# Tuning a minibinder against FlhA

The target is FlhA from Alphaproteobacteria, part of the machinery that exports building blocks of the bacterial flagellum. The sequence used here may represent a single domain.

Target sequence: MWVDEQNREEALFRGYTVVDPATVITTHLTEVIKDNMPELLSYAETQKLIDELSDEHKKMVEDMIPAQISMGGVQRVLQNLLTERVSIRDLATILEGVSEACGMTRNVTMITEHVRARLARQVSDMNVNDDNVIILLSLSPDWEQKFSAALVGQGDDRQLSMPPTQLQEFITQLRNAYERQAMMGEVPVLLTSPGIRPYVRSIIERFRPSTVVMSQNEIHPKAKIKTVGQV

Starting minibinder, 87 residues: DNFFEFLIDELGDEFKEFREVFRKNYDEIDKIIREALFGNLSQEEANERIAKIFRKNLSEKQYKKHLPILKPLFELIKYLMKHIGRR

Structure prediction before any mutation:
Amino acid sequence: MWVDEQNREEALFRGYTVVDPATVITTHLTEVIKDNMPELLSYAETQKLIDELSDEHKKMVEDMIPAQISMGGVQRVLQNLLTERVSIRDLATILEGVSEACGMTRNVTMITEHVRARLARQVSDMNVNDDNVIILLSLSPDWEQKFSAALVGQGDDRQLSMPPTQLQEFITQLRNAYERQAMMGEVPVLLTSPGIRPYVRSIIERFRPSTVVMSQNEIHPKAKIKTVGQV
Amino acid sequence: DNFFEFLIDELGDEFKEFREVFRKNYDEIDKIIREALFGNLSQEEANERIAKIFRKNLSEKQYKKHLPILKPLFELIKYLMKHIGRR
């Protein structure tokens, strides 16, 4: 949306920042890319990326696909990583993580969580501020328990079932905590335990999509962290 | 594959000439971008091929008018290559 000349002058009078058309287009295109990056990765393109692996890793894939996970399952893991802007360029490490996880679960969401832990250095590096510190808000023990108790179903088919009033309470508390940190000039990452991270993130994505959620397994041992509060 | 068609629809009417060239050459532009992401086409080669499409379909004056959109498109391709895959 472009600001015309009269609206530009009124915005400047009120102290608003006015941006040029190229900046508006770049900002808008970036938002569109964030929403659509996983869709660029088709089944055919997934196969193409795998075909360019070293012979060592191709052999690992032959043993794993289709016996332990389908090609579509691998595609979905990669798309899940891209949804949260995790680079898939280190395909060899990702596939090693998938192979490891397939011994424990067939749930693509949980396989993705294991892969994210294997990529802890990358995930941590993505989330540092200008001082190379990860600024964290922790999820309180009370909310950890509430989310854990709200996971219903069996085995690999668990889903989050949270009462609407509890959900609203969480979102209200989340927004208040983030507003307080914004007043102090901070935009923290929400830290959760590994077992609930994808479910907490699924809720937050709907109401505050800018919030980054990390699990403790994604904090690289050498990363600098600073906990500034709790939700 | 509606990804780049979606991008075209988000541009305003003041960029109508750009939109028309993009739509007319959608399949070629899509293929160039995908070869950069998943194949062996370099960023520089991808940018040049895309720029050539626009230079071929716009007057010199129109092309220069739309450079502010082409540069963000090239930065977008760079961003995608950083996240998806690189050869």
């Amino acid at each position: 949306m472009w600001v015309d000349e009269q609206n530009r002058e009124e915005a400047l009078f009120r102290g608003y920042t006015v941006v040029d058309p190229a900046t508006v287009i770049t900002t808008h295109l970036t938002e569109v890319i964030k929403d659509n990056m996983p869709e660029l990765l088709s089944y055919a393109e997934t196969q193409k990326l795998i075909d360019e692996l070293s012979d060592e890793h191709k052999k690992m894939v032959e043993d794993m696909i289709p016996a332990q996970i389908s090609m579509g399952g691998v595609q979905r893991v990669l798309q899940n990583l891209l949804t949260e802007r995790v680079s898939i360029r280190d395909l060899a490490t990702i596939l090693e993580g998938v192979s490891e996880a397939c011994g424990m679960t067939r749930n693509v969401t949980m396989i993705t969580e294991h892969v994210r832990a294997r990529l802890a250095r990358q995930v941590s590096d993505m989330n540092v501020n200008d001082d190379n510190v990860i600024i964290l808000l922790s999820l309180s023990p009370d909310w950890e328990q509430k989310f854990s108790a709200a996971l219903v179903g069996q085995g690999d088919d668990r889903q989050l079932s949270m009462p609407p009033t509890q959900l609203q309470e969480f979102i209200t508390q989340l927004r208040n905590a983030y507003e307080r940190q914004a007043m102090m000039g901070e935009v923290p990452v929400l830290l959760t335990s590994p077992g609930i991270r994808p479910y907490v993130r699924s809720i937050i994505e709907r109401f505050r999509p800018s919030t980054v959620v990390m699990s403790q397994n994604e904090i690289h041992p050498k990363a600098k962290i600073k906990t500034v509060g709790q939700v | 594959d509606n990804f780049f068609e979606f991008l075209i629809d988000e541009l305003g009417d003041e960029f109508k000439e750009f939109r028309e060239v993009f739509r007319k050459n959608y399949d070629e532009i899509d293929k160039i971008i995908r070869e950069a992401l998943f194949g062996n086409l370099s960023q520089e080669e991808a940018n040049e091929r895309i720029a050539k499409i626009f230079r071929k379909n716009l007057s010199e004056k129109q092309y220069k008018k739309h450079l502010p959109i082409l540069k963000p498109l090239f930065e977008l391709i760079k961003y995608l290559m950083k996240h998806i895959g690189r050869r």

The site is largely helical. It offers hydrophobic side chains, including target L29, I33, M37 and L40, next to a loop that includes target R85 through R89. The binder meets it with helices 1, 2 and 4 and a few loop residues.

All structures here, and all verdicts on whether a change strengthens, weakens or preserves binding, are computed rather than measured. Each mutant is made from the best design so far and compared with it.

## 1. Mutant L80R

If L80R is made, the binder is predicted to bind the target far worse. L80, on binder helix 4, rests against target I33, M37 and L40. Arginine would bring a charge into these oily surroundings, which is probably costly. The mutant has no reliable modelled pose, so its new contacts are unknown, and the starting design stays.

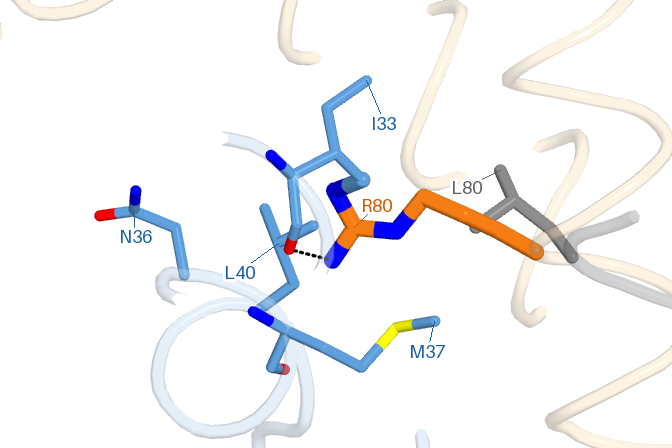
L80R with target I33, N36, M37 and L40, showing the old side chain in gray, the new one in orange and target residues in blue. In every panel, a dashed line is a polar contact in that particular model; the text follows the consensus of the predictions, so the two can differ.

## 2. Mutant E10S

Swapped into the best design so far, E10S impairs predicted binding. E10, in a binder loop, lies against target H28 and hydrogen-bonds to it. The serine mutant cannot be placed with confidence, but its short side chain may fail to reproduce glutamate's fit with the histidine. E10 is kept.

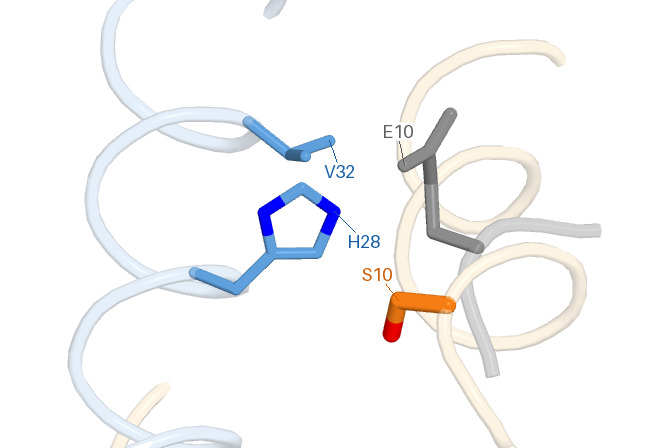
E10S, laid onto the earlier design's pose, with target H28 and V32.

## 3. Mutant F38V + H83E

The pair F38V and H83E is worth a look, because it greatly impairs computed binding. F38, on binder helix 2, touches target L41, E45 and L49. Binder H83, on helix 4, contacts target M37 and R85 and forms hydrogen bonds involving backbone atoms with target S87 and I88.

No dependable pose emerges. Valine may cover too little surface, and glutamate may sit poorly beside methionine, but their effects cannot be separated. Both are dropped.

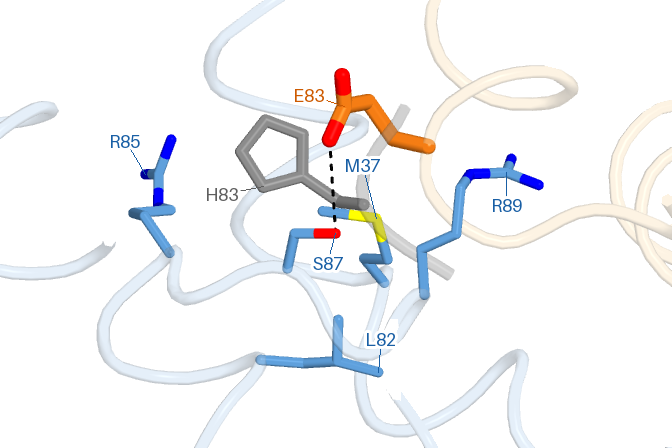
H83E with target M37, L82, R85, S87 and R89.

## 4. Mutant R34M + R86Y

Put simply, R34M with R86Y is expected to make this binder stick less tightly. R34, on binder helix 2, hydrogen-bonds to the backbone of target L40, while binder loop residue R86 only grazes target R89. Methionine's side chain cannot donate that bond, a plausible cost, although the pose is uncertain and either change could be responsible. Neither is kept.

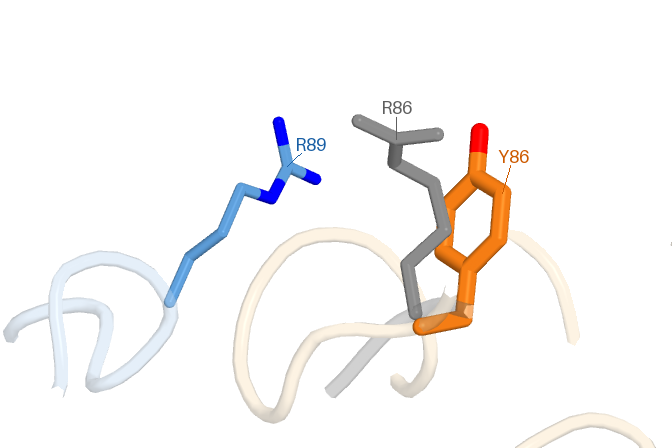
R86Y with target R89.

## 5. Mutant I69Y

If I69Y is made, the binder is predicted to bind worse. I69, on binder helix 4, makes a hydrophobic contact with target I25. Tyrosine is longer and ends in a polar hydroxyl, so it may not fit the same space, though there is no trustworthy pose to confirm this. I69 stays.

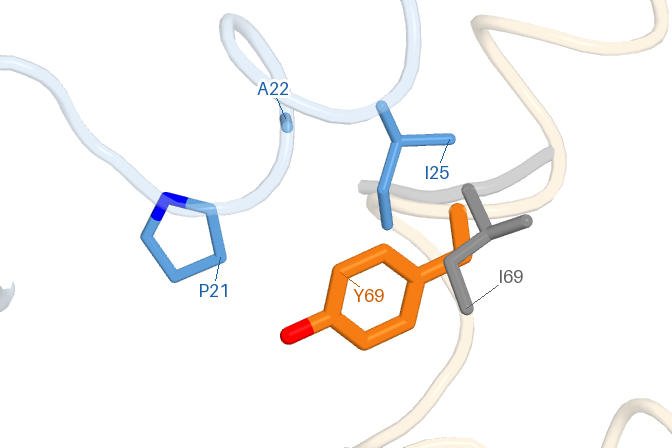
I69Y with target P21, A22 and I25.

## 6. Mutant F6M + L76F

Introduced together into the best design so far, F6M and L76F weaken modelled binding. F6, on binder helix 1, leans on target V32, and L76, on binder helix 4, meets target I33. The mutant's placement is unresolved. Both positions remain hydrophobic, which suggests that shape matters at one or both, and the pair is discarded.

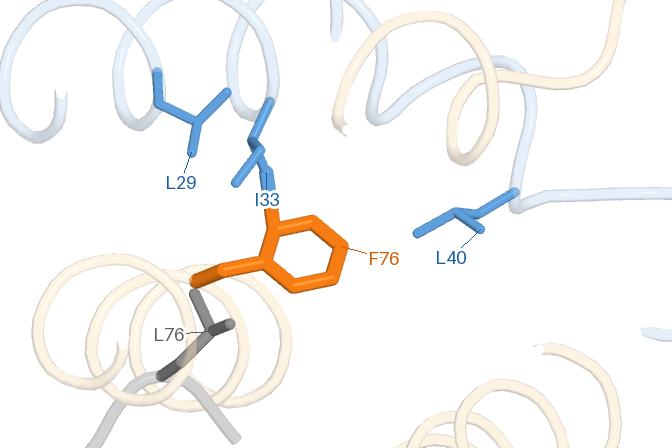
L76F with target L29, I33 and L40.

## 7. Mutant E10Q

E10Q merits a look, because it lowers predicted affinity. Glutamine is about the size of glutamate and can still hydrogen-bond, but it is neutral. Taken with the serine result, this hints that the carboxylate itself matters next to target H28. The new contacts cannot be established, and the binder keeps E10.

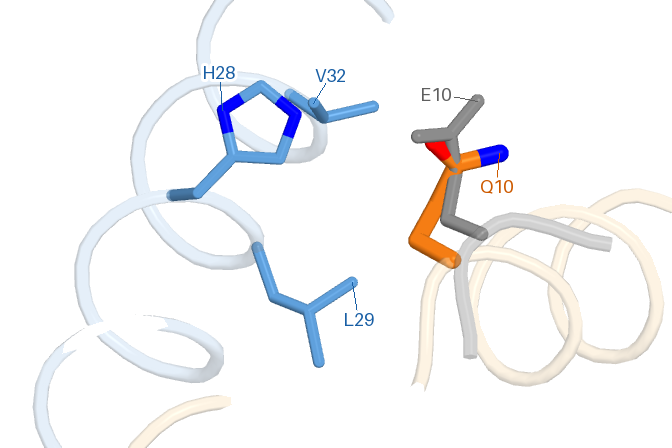
E10Q with target H28, L29 and V32.

## 8. Mutant E14Y

In short, E14Y is predicted to make the binder stick less tightly. E14 sits in a binder loop without any lasting contact to the target, and the tyrosine mutant has no well-defined pose. The contacts do not explain this result, and the change is left behind.

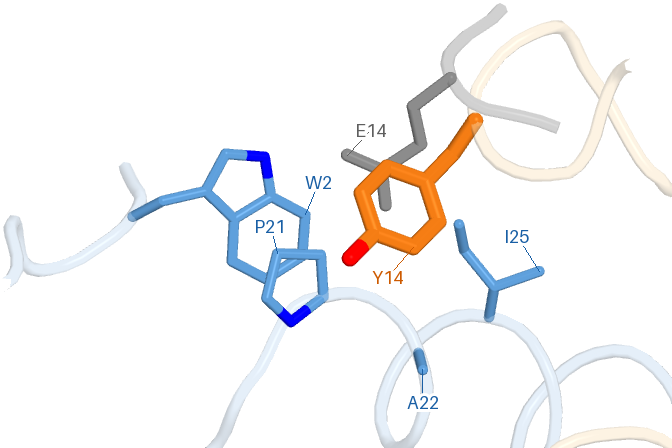
E14Y with target W2, P21, A22 and I25.

## 9. Mutant F38R

If F38R is made, the binder is expected to bind far worse. Binder F38 lies across target L41, E45 and L49. Arginine could in principle pair with the glutamate, yet no convincing pose results. The likely loss is the ring's hydrophobic contact with the leucines, a reading that also fits the mutant containing F38V. F38 is retained.

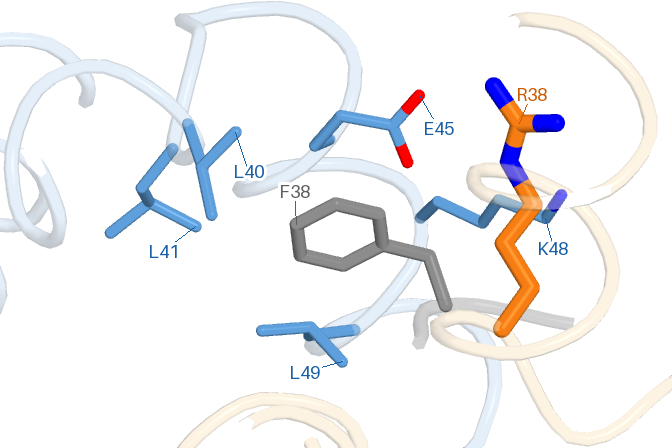
F38R, laid onto the earlier design's pose, with target L40, L41, E45, K48 and L49.

## 10. Mutant F4E

Swapped into the best design so far, F4E impairs computed binding. F4, on binder helix 1, sits against target L40. The mutant's contacts are uncertain, but a charged carboxylate is probably a poor substitute for a nonpolar ring beside leucine. The change is dropped.

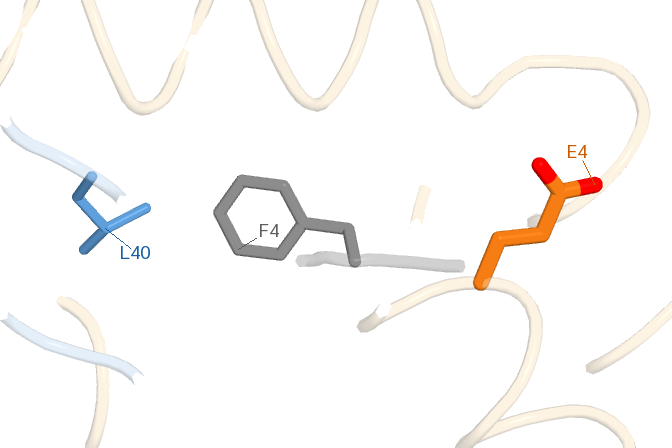
F4E, laid onto the earlier design's pose, with target L40.

## 11. Mutant F4H

F4H is worth a look, because it weakens predicted binding. Histidine keeps an aromatic ring at binder position 4, but a smaller, more polar one, and it gives no reliable pose. Together with F4E, this suggests that the contact with target L40 depends on hydrophobic surface. F4 stays.

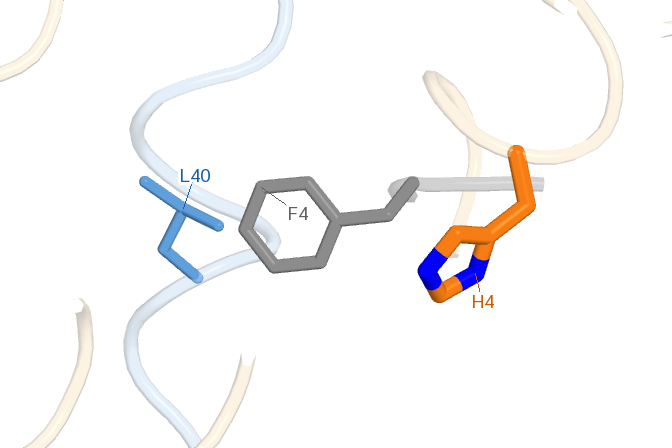
F4H with target L40.

## 12. Mutant L11Y

Put simply, L11Y is predicted to leave the binder sticking about as tightly as before. Binder loop residue L11 only brushes target I25, whereas tyrosine settles against target I25 and L29. Added contact therefore need not mean better computed binding. The starting design remains the best design so far.

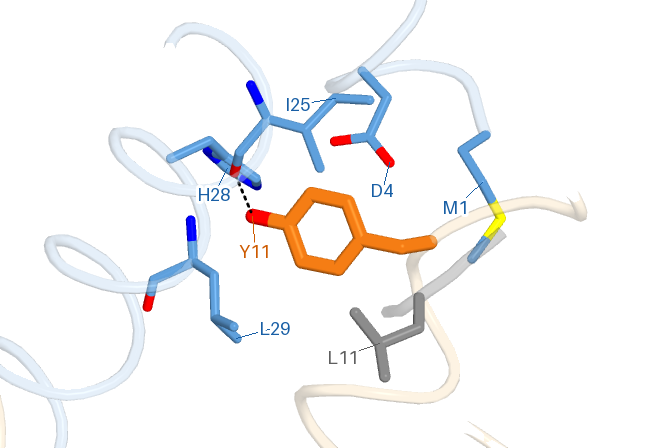
L11Y with target M1, D4, I25, H28 and L29.

## 13. Mutant R34K

If R34K is made, the binder is modelled to bind worse. Lysine keeps the positive charge but loses the hydrogen bond to the backbone of target L40, and only skims target E45. A new contact between binder R86 and target L49 does not compensate. Arginine's reach and hydrogen-bonding geometry seem to matter, consistent with the mutant containing R34M. R34 is kept.

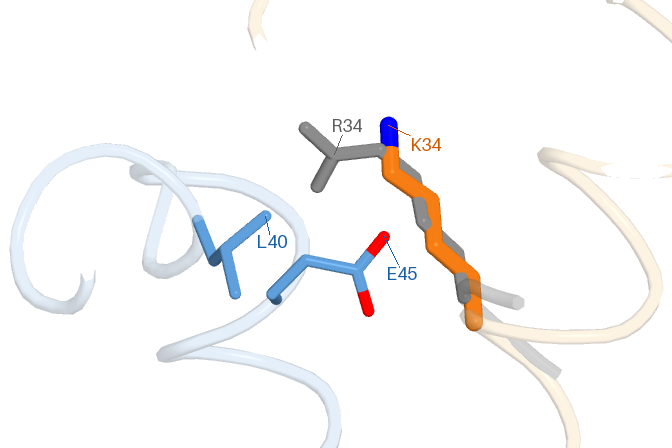
R34K with target L40 and E45.

## 14. Mutant E10H

Placed in the best design so far, E10H reduces predicted binding. Histidine could in principle stack or hydrogen-bond with target H28, but the mutant has no settled pose. Serine, glutamine and histidine all lack glutamate's negative charge, which may be their shared weakness here. The starting design carries on.

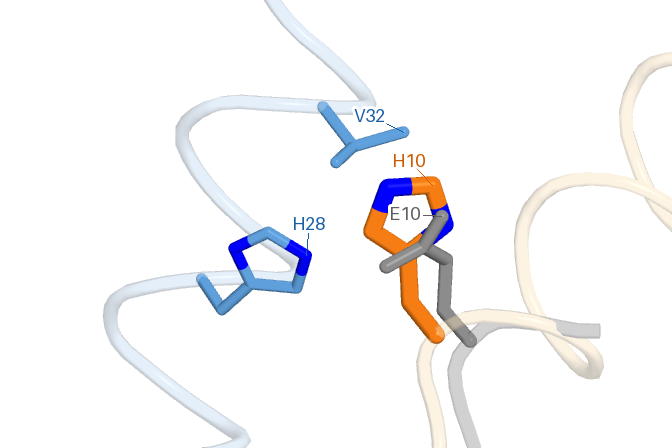
E10H with target H28 and V32.

## 15. Mutant H83M

H83M merits a look, because it greatly improves predicted binding. On binder helix 4, methionine preserves histidine's contacts with target M37 and R85 and the backbone hydrogen bonds with target S87 and I88. It also nestles against target L82, V86 and S87. Its flexible, nonpolar side chain probably fills this recess better than histidine or the glutamate tried earlier.

Elsewhere, binder F38 gains contact with target L40 as binder F4 loses it, and binder I84 trades target L82 for L49. This mutant becomes the best design so far.

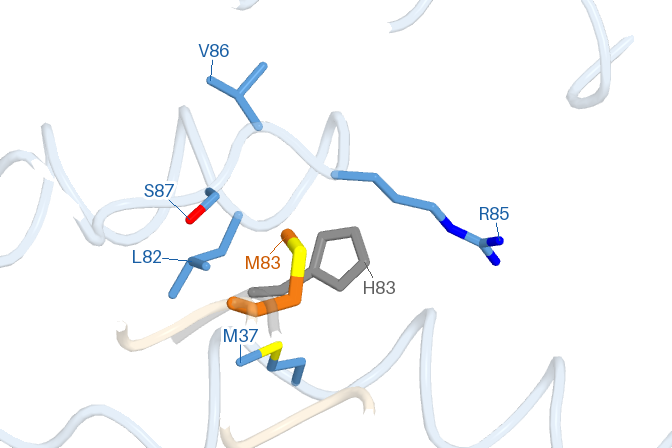
H83M with target M37, L82, R85, V86 and S87.

## 16. Mutant I84V

In plain terms, I84V is expected to make the binder stick less tightly. In the H83M design, I84 on binder helix 4 touches target M37, L49 and I88. Valine, one carbon smaller, retains only target I88, so reach appears to matter. Binder F3, L11 and M83 also lose contact with target N36, L29 and L82, respectively. I84 stays.

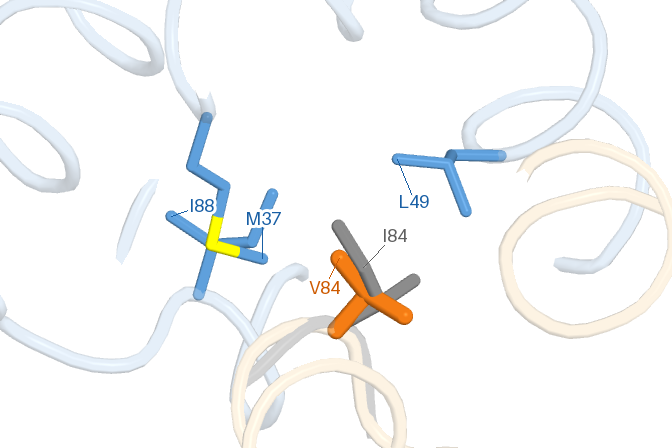
I84V with target M37, L49 and I88.

## 17. Mutant L37H + K82T

If L37H and K82T are made, the binder is predicted to bind far worse. L37, on binder helix 2, has only glancing contact with target L40, as does K82, on binder helix 4, with target S87 and R89. Such light contacts do not explain the large loss, and the mutant cannot be reliably placed. Either change might disturb the binder's own helices. Neither is carried forward.

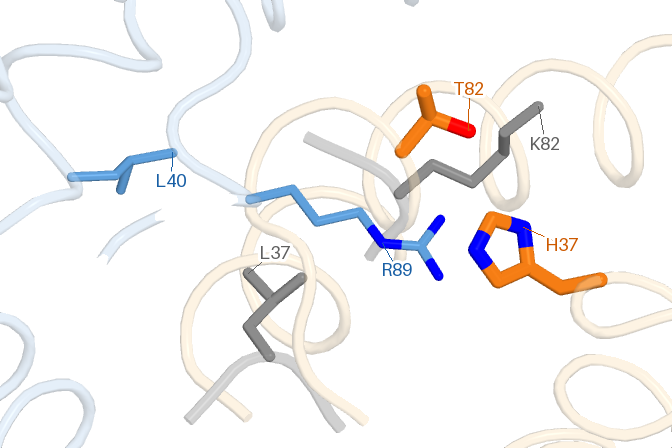
K82T and L37H with target L40 and R89.

## 18. Mutant N2H + R86P

Swapped into the best design so far, N2H and R86P together boost predicted binding. Both lie in binder loops. Position 2 has no persistent target contact before or after, while proline gives up the salt bridge that R86 makes with target E52 in the H83M design.

Binder F3, F4 and L7 gain contacts with target E39, L40 and T30, respectively, while binder L11 loses target L29 and binder I84 loses target L49. Proline may stiffen the tail, but the changed residues' own contacts do not explain the gain, and neither change can be credited alone. Both are kept.

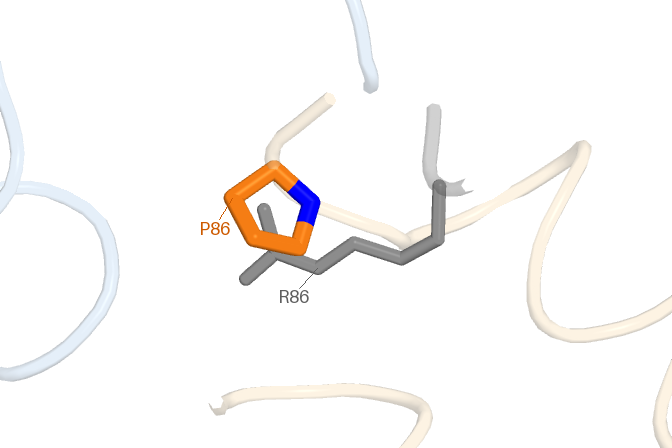
R86P, with the old binder laid onto the new pose and no target residue close enough to be drawn.

## The resulting design

The best design overall carries N2H, H83M and R86P, and is predicted to bind far better than the starting design, with a confidently modelled interface.

Final sequence: DHFFEFLIDELGDEFKEFREVFRKNYDEIDKIIREALFGNLSQEEANERIAKIFRKNLSEKQYKKHLPILKPLFELIKYLMKMIGPR

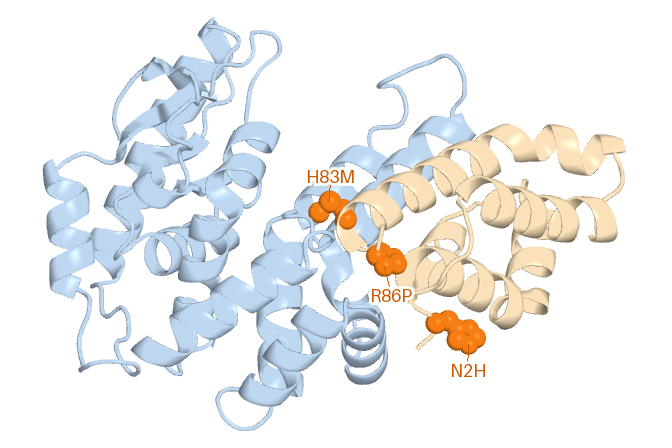
The whole final complex, with the target in pale blue, the binder in pale orange and the side chains changed by N2H, H83M and R86P as orange spheres.

## What this target wants from a binder

The predictions favor a hydrophobic face over target L29, I33, M37 and L40, supplied by binder F3, F4, F6 and L7 on helix 1 and L76, Y79 and L80 on helix 4. Beside the target's R85 to R89 loop, they favor flexible, nonpolar methionine at binder position 83, with its backbone hydrogen bonds intact, and isoleucine over the shorter valine at 84.

On binder helix 2, they favor phenylalanine at 38 to cover target L41 and L49, and arginine at 34 to reach the backbone of target L40. Glutamate is preferred at binder position 10, although in the final model it lies against target L29 without the bond to target H28, so its role is uncertain. Binder H2 and P86 are supported only as a pair.

The predictions argue against charged side chains at binder positions 4, 38 and 80, histidine at 4, and tyrosine at 14 or 69. Even conservative changes such as E10Q, R34K and I84V reduce computed binding, so a side chain here appears to need suitable length and shape as well as suitable chemistry.